Nanobody variants against the DivIB POTRA domain

The target was the POTRA domain of cell division protein DivIB from Streptococcus suis.

Target sequence: SKKKQIEVVGNERLTAEQVENYSLISPDDYNVTIALHADAYAKNIKKNSSSVETATIKFQFPATFTIHIKEY

Starting nanobody, numbered sequentially along the chain: QVQLVESGGALVQPGGSLRLSCAASGFTFSNYNMRWYRQAPGKEREWVAGIYSVRGVTSYEDSVEGRFTISRDDARNTVYLQMNSLKPEDTAVYYCAAYSWTSGGSSESYWGQGTQVTVSS

Backbone model:
């Protein structure tokens, strides 16, 4: 499935939409593919923002991805 | 009102090069992530390359890495795909796509109509 919701937690100065776009996740990506490569998507967030110290992405049934970041 | 128009597709010999262009209008180009996809006869459409609005980060599908280069020119609202060392398996219709995540976790995405690339000896 490609239907998905992205939630962002831990952002302070960054907006949720900035973090979502920094992840490089596409709405056209299959949920299974994103979930299997979650570490790569989380690394994109750190590469695209110098203010992000840590990033992780978790998949929750049925179609929710939670991005947890810590900003410096 | 949103348009993505691909161009540059042609017939080329194996080992040759092509540069595809995708001209965009109707949205704030600098805010959108851009991707190239391709679809070969009898196959599903597959992702080829992406270039993101943030810092110009790029990514590539394994079979094209090192041979293809995606780039963008925000002043001209255009994304490019430079294709070198072309192989017969690169034969496909190439599509340009744009997407952006918006508030509330929603997304906007747009697609072009495609340009044909044929690699034949």
């Amino acid at each position: 499935s490609k239907k998905k919701q992205i939630e962002v937690v831990g952002n302070e100065r960054l907006t949720a939409e900035q973090v979502e776009n920094y992840s490089l996740i596409s709405p056209d990506d299959y949920n299974v593919t994103i979930a299997l490569h979650a570490d790569a998507y989380a690394k994109n967030i750190k590469k695209n923002s110098s203010s992000v110290e840590t990033a992780t992405i978790k998949f929750q049934f049925p179609a929710t991805f939670t991005i947890h970041i810590k900003e410096y | 009102q949103v348009q993505l128009v691909e161009s540059g597709g042609a017939l080329v010999q194996p080992g040759g090069s092509l540069r595809l262009s995708c001209a965009a209008s109707g949205f704030t180009f600098s805010n959108y992530n851009m991707r190239w996809y391709r679809q070969a006869p009898g196959k599903e459409r597959e992702w080829v390359a992406g270039i993101y609005s943030v810092r110009g980060v790029t990514s590539y599908e394994d079979s094209v890495e090192g041979r293809f280069t995606i780039s963008r020119d925000d002043a001209r609202n255009t994304v490019y795909l430079q294709m070198n060392s072309l192989k017969p398996e690169d034969t496909a219709v190439y599509y340009c796509a744009a997407y952006s995540w918006t508030s509330g976790g929603s997304s906007e995405s747009y697609w072009g109509q495609g340009t044909q690339v044929t690699v034949s000896s």

All structures and binding effects described here were predicted by computation, and none was measured in a laboratory.

1. The first candidate carried Tyr99Lys, with the starting design as its template. The binder's Tyr99, in CDR3, hydrogen-bonded to the backbone of target Leu24 and lay against target Ile25, Ser26 and Pro27. The mutation was expected to weaken the complex, so the template stayed. The lysine variant could not be placed reliably on the target, but losing a broad ring from this loop was a plausible cause.

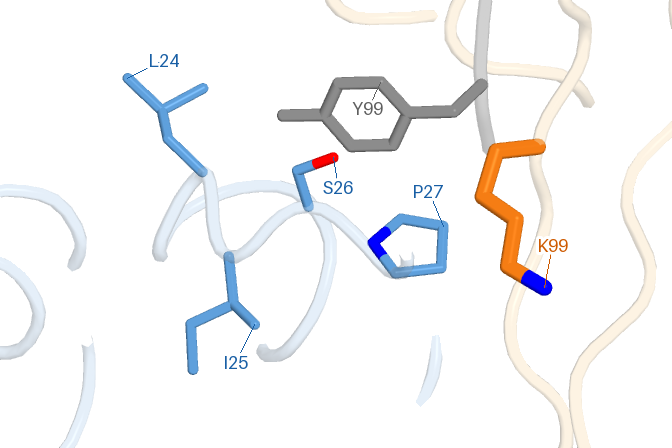
Tyr99Lys is shown with the old side chain in gray, the new one in orange, and target Leu24, Ile25, Ser26 and Pro27 in blue. Only one of the repeated predictions is pictured each time, with dashes for its possible hydrogen bonds; the discussion ignores those that don't recur across predictions.

2. Next, Tyr99Ile put a branched hydrocarbon in place of the same ring along target residues 24 to 27. For this binder, the mutation was predicted to hinder binding, and it was dropped. Again no dependable bound structure emerged, though the result suggested that hydrophobicity alone was not enough here.

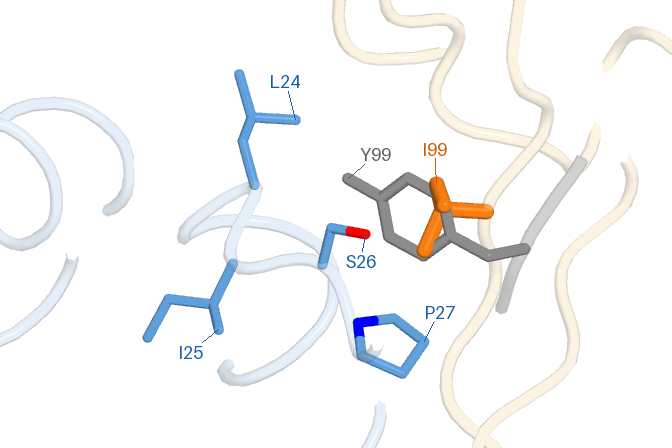
Tyr99Ile is shown beside target Leu24, Ile25, Ser26 and Pro27.

3. Ser100Arg changed the neighboring CDR3 residue, a serine that only grazed target Asn21. It seemed to leave the predicted affinity far higher, and this candidate became the template. Arg100 formed a salt bridge with Glu17 on a target helix, so its reach and positive charge probably helped. Elsewhere, binder Asn33 settled against target Leu24, while binder Arg35 and Glu44 gained hydrogen bonds to target Tyr41 and Tyr30, respectively.

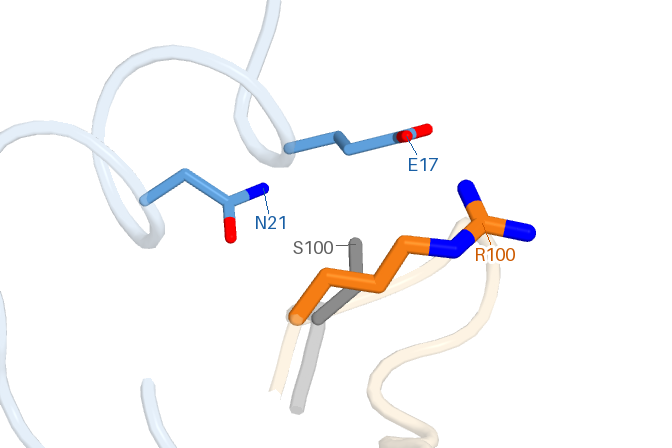
Ser100Arg is shown with target Glu17 and Asn21.

4. Ser106Gly removed a CDR3 side chain that had no lasting contact with the target. This variant's computed binding was on par with that of the template, which was retained. Glycine made no lasting contact either, which likely explained the indifference, although binder Glu44 now rested against target Tyr30.

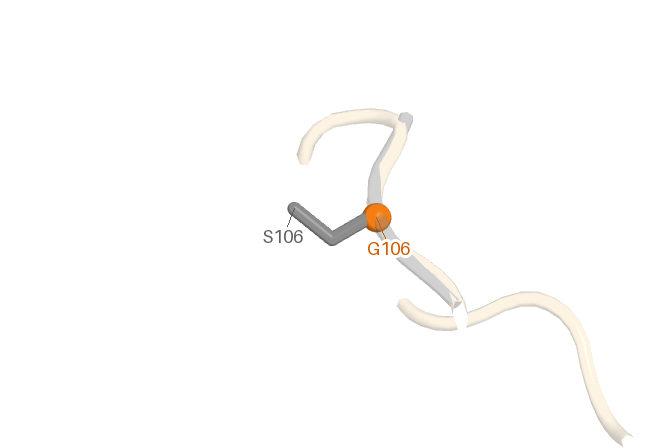
Ser106Gly is shown with no target residue near enough to draw.

5. Then came Tyr52Phe + Tyr99Lys. The binder's Tyr52, in CDR2, touched target Asn21, Tyr22, Leu24 and Asn48, while its Tyr99 covered target residues 24 to 27. The prediction was sharply reduced binding, and the pair was set aside. Phe52 lost target Asn48, and Lys99 touched only target Pro27 and Asp28, forming a salt bridge with the latter. Hydrogen bonds from binder Asn33 to target Asn21 and binder Arg35 to target Tyr41 also disappeared. The first candidate made Lys99 a suspect, but the two effects were not separated here.

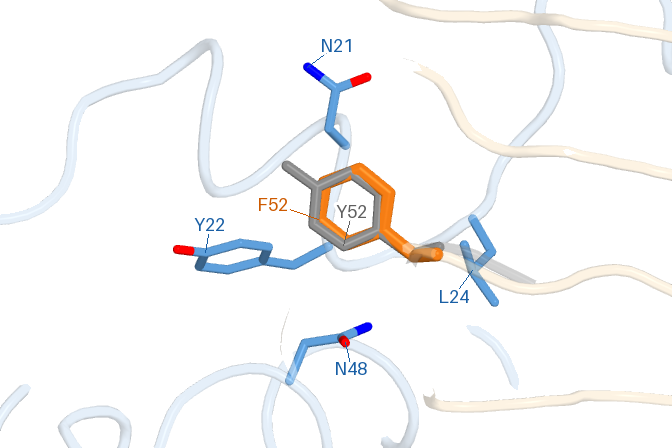
Tyr52Phe is shown among target Asn21, Tyr22, Leu24 and Asn48.

6. Arg100Gly replaced the binder arginine that paired with target Glu17. For the binder carrying it, the modelled association was strongly disfavored relative to the template, so arginine stayed. No trustworthy bound arrangement was obtained. Glycine could not supply the salt bridge, and it may also have made CDR3 more flexible.

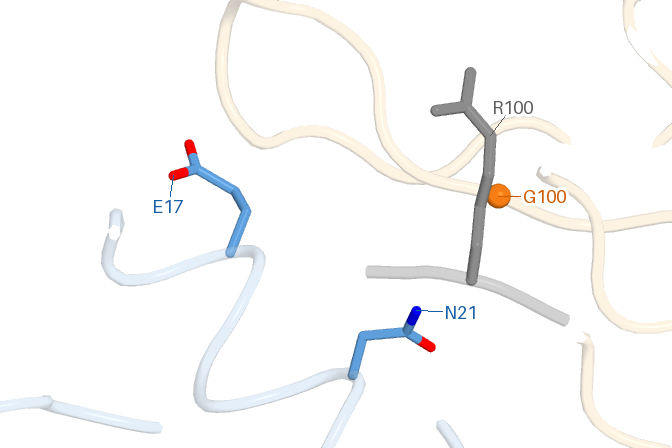
Arg100Gly is shown with target Glu17 and Asn21.

7. Arg35Lys + Tyr52Phe altered CDR1 and CDR2 together. Binder Arg35 had a salt bridge to target Asp29, touched target Ser26, and hydrogen-bonded to the target's Tyr41 and Leu24 backbone. Binder Tyr52 lay against target Asn21, Tyr22, Leu24 and Asn48. The pair was expected to strengthen the complex, and both mutations entered the template. Phe52 kept the same neighbors, and Lys35 kept all but Tyr41. Binder Trp111 gained a hydrogen bond to target Asp28, and binder Arg45 no longer sat near target Lys2. Less repulsion between those positive charges may have helped, though this candidate alone could credit neither mutation.

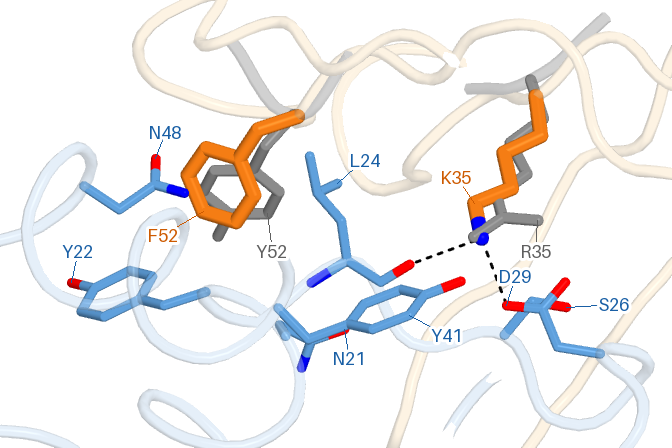
Arg35Lys + Tyr52Phe is shown with target Asn21, Tyr22, Leu24, Ser26, Asp29, Tyr41 and Asn48.

8. Lys35Arg changed position 35 alone, leaving Phe52 in place. The binder's lysine had engaged the target's Leu24 backbone, Ser26 and Asp29. For this binder, the mutation was computed to hinder binding greatly, and lysine was kept. Arginine held those contacts and regained the hydrogen bond to target Tyr41, but binder Arg45 again approached target Lys2. This pointed to Lys35 as the source of the previous gain, perhaps because its compact charged tip let the surrounding interface fit better. An extra hydrogen bond was no guarantee of improvement.

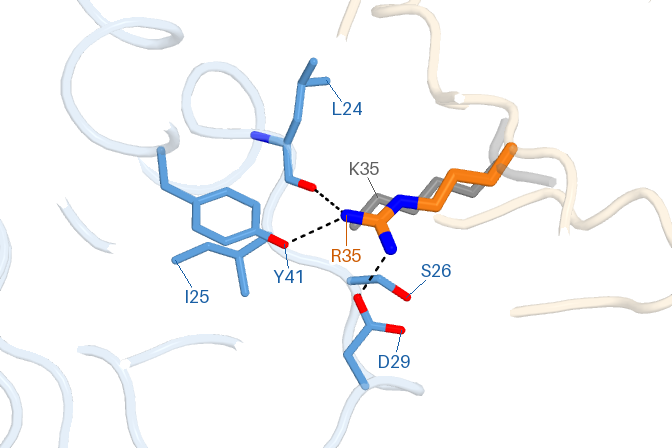
Lys35Arg is shown with target Leu24, Ile25, Ser26, Asp29 and Tyr41.

9. Lys35Arg + Val57Pro combined that exchange opposite target Asp29 with one in CDR2, where valine leaned on target Lys47 and Asn48. The pair appeared to leave the predicted affinity far lower and was not kept. The binder shifted on the target, its Arg35 pairing with Asp28 instead of Asp29 and its Pro57 merely brushing target Leu24. Binder Asn33 lost its hold on target Asn21 and Leu24, and binder Tyr37 traded a hydrogen bond with target Ser26 for one with Asp28. Proline's rigid backbone may have driven the shift, but arginine had already been costly alone.

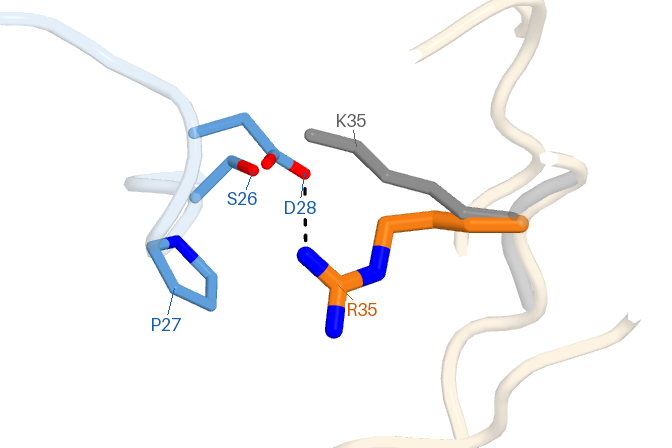
Lys35Arg is shown near target Ser26, Pro27 and Asp28, with the old binder overlaid on the new pose.

10. Tyr99Phe took the hydroxyl from the binder tyrosine that hydrogen-bonded to the target's Leu24 backbone and covered residues 24 to 27. This variant's predicted binding was about level with that of the template, which stayed. Phenylalanine lost the hydrogen bond but preserved the packing, suggesting that the ring mattered more than its hydroxyl.

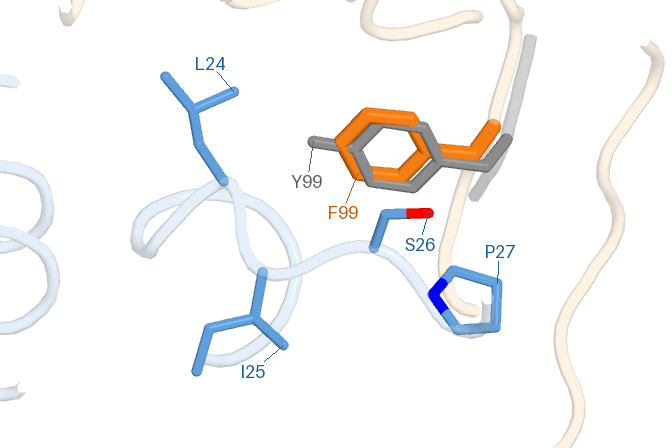
Tyr99Phe is shown against target Leu24, Ile25, Ser26 and Pro27.

11. Arg100Lys + Ser109Gly came next, both in CDR3. In this template, Arg100 only skimmed target Asn21, without its earlier salt bridge, and Ser109 hydrogen-bonded to target Asp28. The prediction called for greatly reduced binding, and neither mutation was adopted. Lys100 likewise skimmed Asn21, whereas Gly109 had no stable target contact. The missing bond to Asp28, or a looser backbone at glycine, could have been responsible, although neither mutation was tried alone.

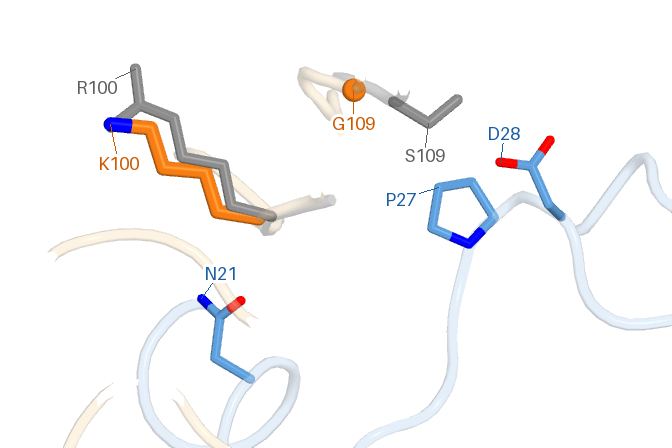
Arg100Lys + Ser109Gly is shown with target Asn21, Pro27 and Asp28.

12. Tyr99Ile was now made in the current template, where the tyrosine still spanned target residues 24 to 27. With this mutation, the computed association was heavily disfavored, and the template stood. Isoleucine reached only target Ser26 and Pro27, giving up Leu24 and Ile25, while binder Asn33 moved its hydrogen bond to the backbone of target Asn21. A short, branched side chain apparently could not cover the loop as a flat ring did.

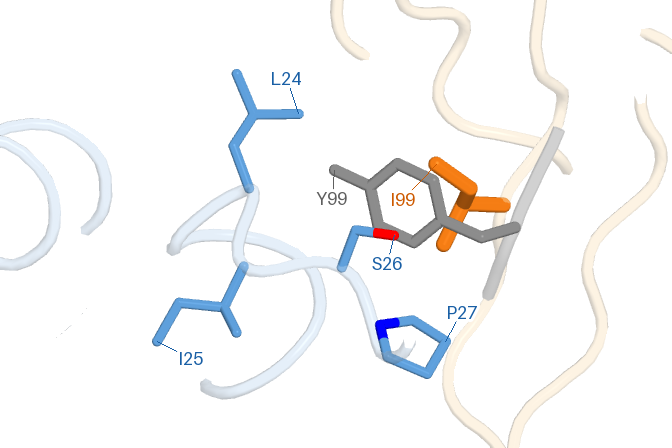
Tyr99Ile is shown alongside target Leu24, Ile25, Ser26 and Pro27.

13. Tyr99Phe + Arg100Lys changed the binder's ring over target residues 24 to 27 and its arginine at the edge of target Asn21. The pair was expected to leave the complex essentially unchanged and was not carried forward. Phe99 kept the packing without the backbone hydrogen bond, Lys100 grazed Asn21, and binder Ser59 gained a hydrogen bond to target Asn44. Lysine thus seemed tolerable at position 100, making Ser109Gly the likelier cause of the loss in candidate 11.

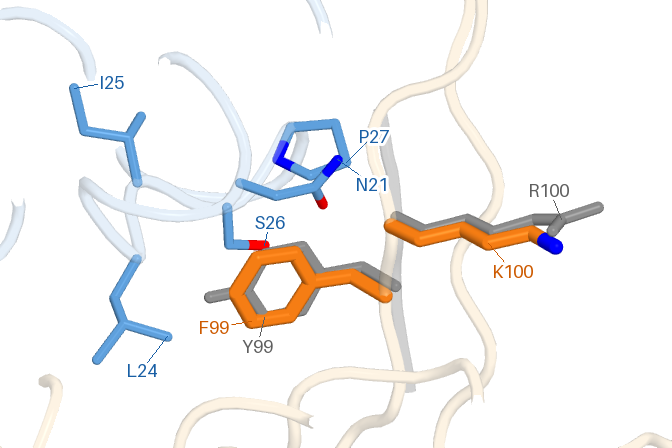
Tyr99Phe + Arg100Lys is shown with target Asn21 and Leu24 through Pro27.

14. Gly50Ala + Phe52Leu lay in CDR2, where Gly50 scarcely reached target Leu24 and Phe52 touched target Asn21, Tyr22, Leu24 and Asn48. For this binder, the pair was predicted to hinder binding, so the template remained. Ala50 still made little contact, and Leu52 lost Asn21 while keeping the other neighbors. Leucine's shape may have fitted poorly, or the added methyl at position 50 may have crowded the binder, and this candidate could not distinguish the two.

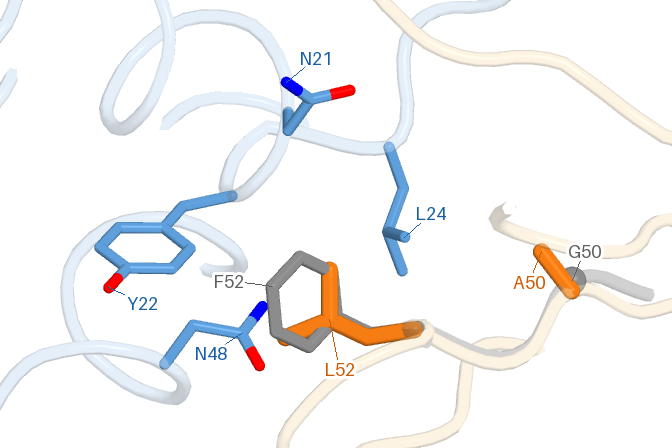
Gly50Ala + Phe52Leu is shown with target Asn21, Tyr22, Leu24 and Asn48.

15. Phe52Ser put a small polar residue in place of that same ring among target Asn21, Tyr22, Leu24 and Asn48. It seemed to leave the modelled affinity higher, and this candidate became the template. Ser52 still touched Leu24 and now hydrogen-bonded to Asn48. Binder Val54 came to rest on target Tyr22, and binder Asn33 switched its hydrogen bond to the backbone of target Asn21. A short hydroxyl side chain probably suited the amide of Asn48 while leaving room for Val54, a combination that tyrosine, phenylalanine and leucine could not offer.

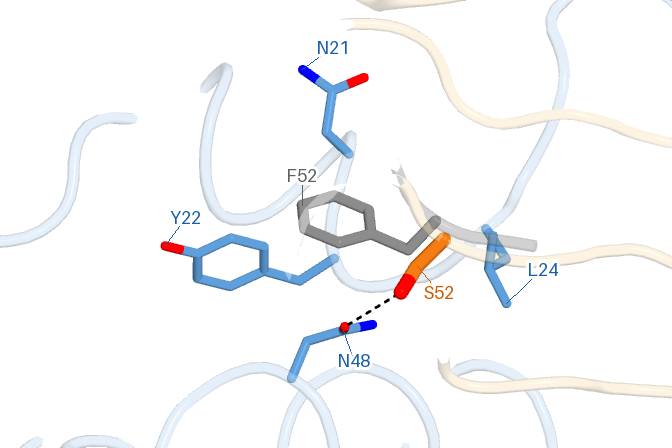
Phe52Ser is shown among target Asn21, Tyr22, Leu24 and Asn48.

16. Ser109His enlarged the CDR3 residue that hydrogen-bonded to target Asp28. The predicted binding of this variant was comparable to the template's, and serine stayed. Histidine maintained the bond and added packing against target Pro27 and Asp28. A polar partner for Asp28 therefore seemed to matter more than extra contact surface.

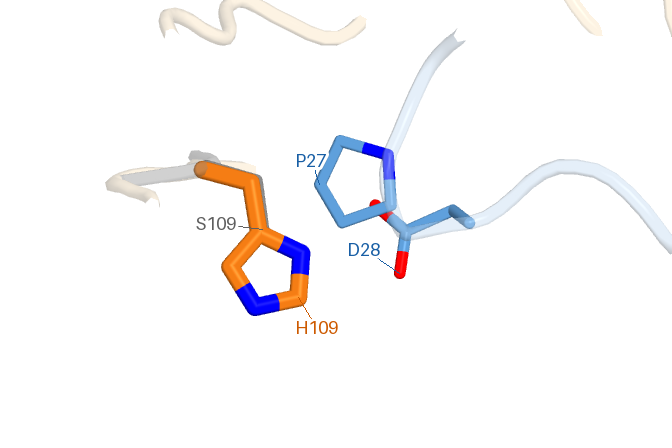
Ser109His is shown beside target Pro27 and Asp28.

17. Tyr99Glu placed an acid where the binder's ring covered target residues 24 to 27 and bonded to the Leu24 backbone. The predicted call was reduced binding, and tyrosine was retained. Glu99 hydrogen-bonded to target Ser26 and touched Pro27, but it left Leu24 and Ile25 and sat near the target's negatively charged Asp28. Binder Lys35 and Tyr37 lost their bonds to target Asp29, and binder Arg45 approached target Lys2. Lost packing and poorer charge matching likely outweighed the return of the salt bridge between binder Arg100 and target Glu17.

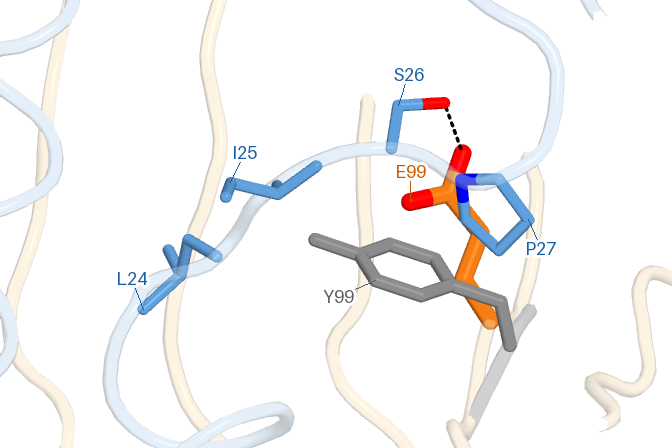
Tyr99Glu is shown with target Leu24, Ile25, Ser26 and Pro27.

The best design overall was candidate 15, which differed from the start by Arg35Lys + Tyr52Ser + Ser100Arg. Its predicted binding was far better than that of the starting design, and its interface was modelled with confidence.

Final sequence: QVQLVESGGALVQPGGSLRLSCAASGFTFSNYNMKWYRQAPGKEREWVAGISSVRGVTSYEDSVEGRFTISRDDARNTVYLQMNSLKPEDTAVYYCAAYRWTSGGSSESYWGQGTQVTVSS

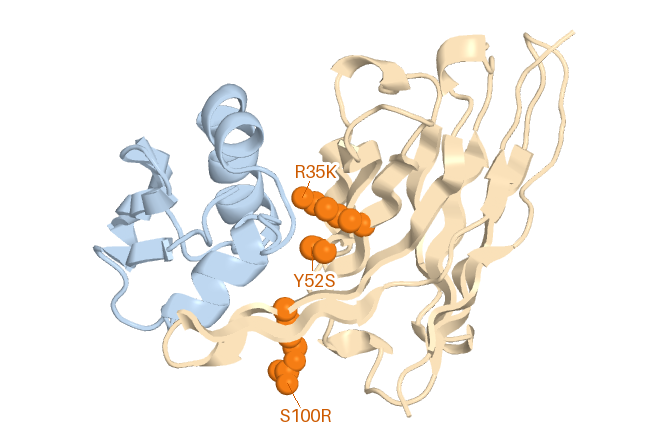
The whole final complex is shown with the target in pale blue, the binder in pale orange, and side chains that differ from the start as orange spheres.

Taken together, the predictions favored a binder that covered the target loop from Leu24 to Asp29. They called for an aromatic ring at binder position 99, either tyrosine or phenylalanine, and for lysine over arginine at position 35, facing target Asp29. Binder Trp101 lay across this loop and also reached target Lys4, Ile6, Glu20 and Asn21, while framework residues Tyr37, Arg45 and Trp111 hydrogen-bonded to the loop. Those four binder residues were never varied, so their importance was inferred from contacts alone.

Around that core, the predictions favored a small polar serine at binder position 52, opposite target Asn48, and probably a hydrogen-bonding side chain such as serine or histidine at 109, opposite target Asp28. Position 100 did best with a long, positive side chain, although the final model lacked the salt bridge to target Glu17, so contacts did not fully explain that preference. The changes to avoid were lysine, isoleucine or glutamate at binder position 99, arginine at 35 and glycine at 100. Glycine at 109, proline at 57, alanine at 50 and leucine at 52 appeared only in disfavored pairs, so the case against each was less certain.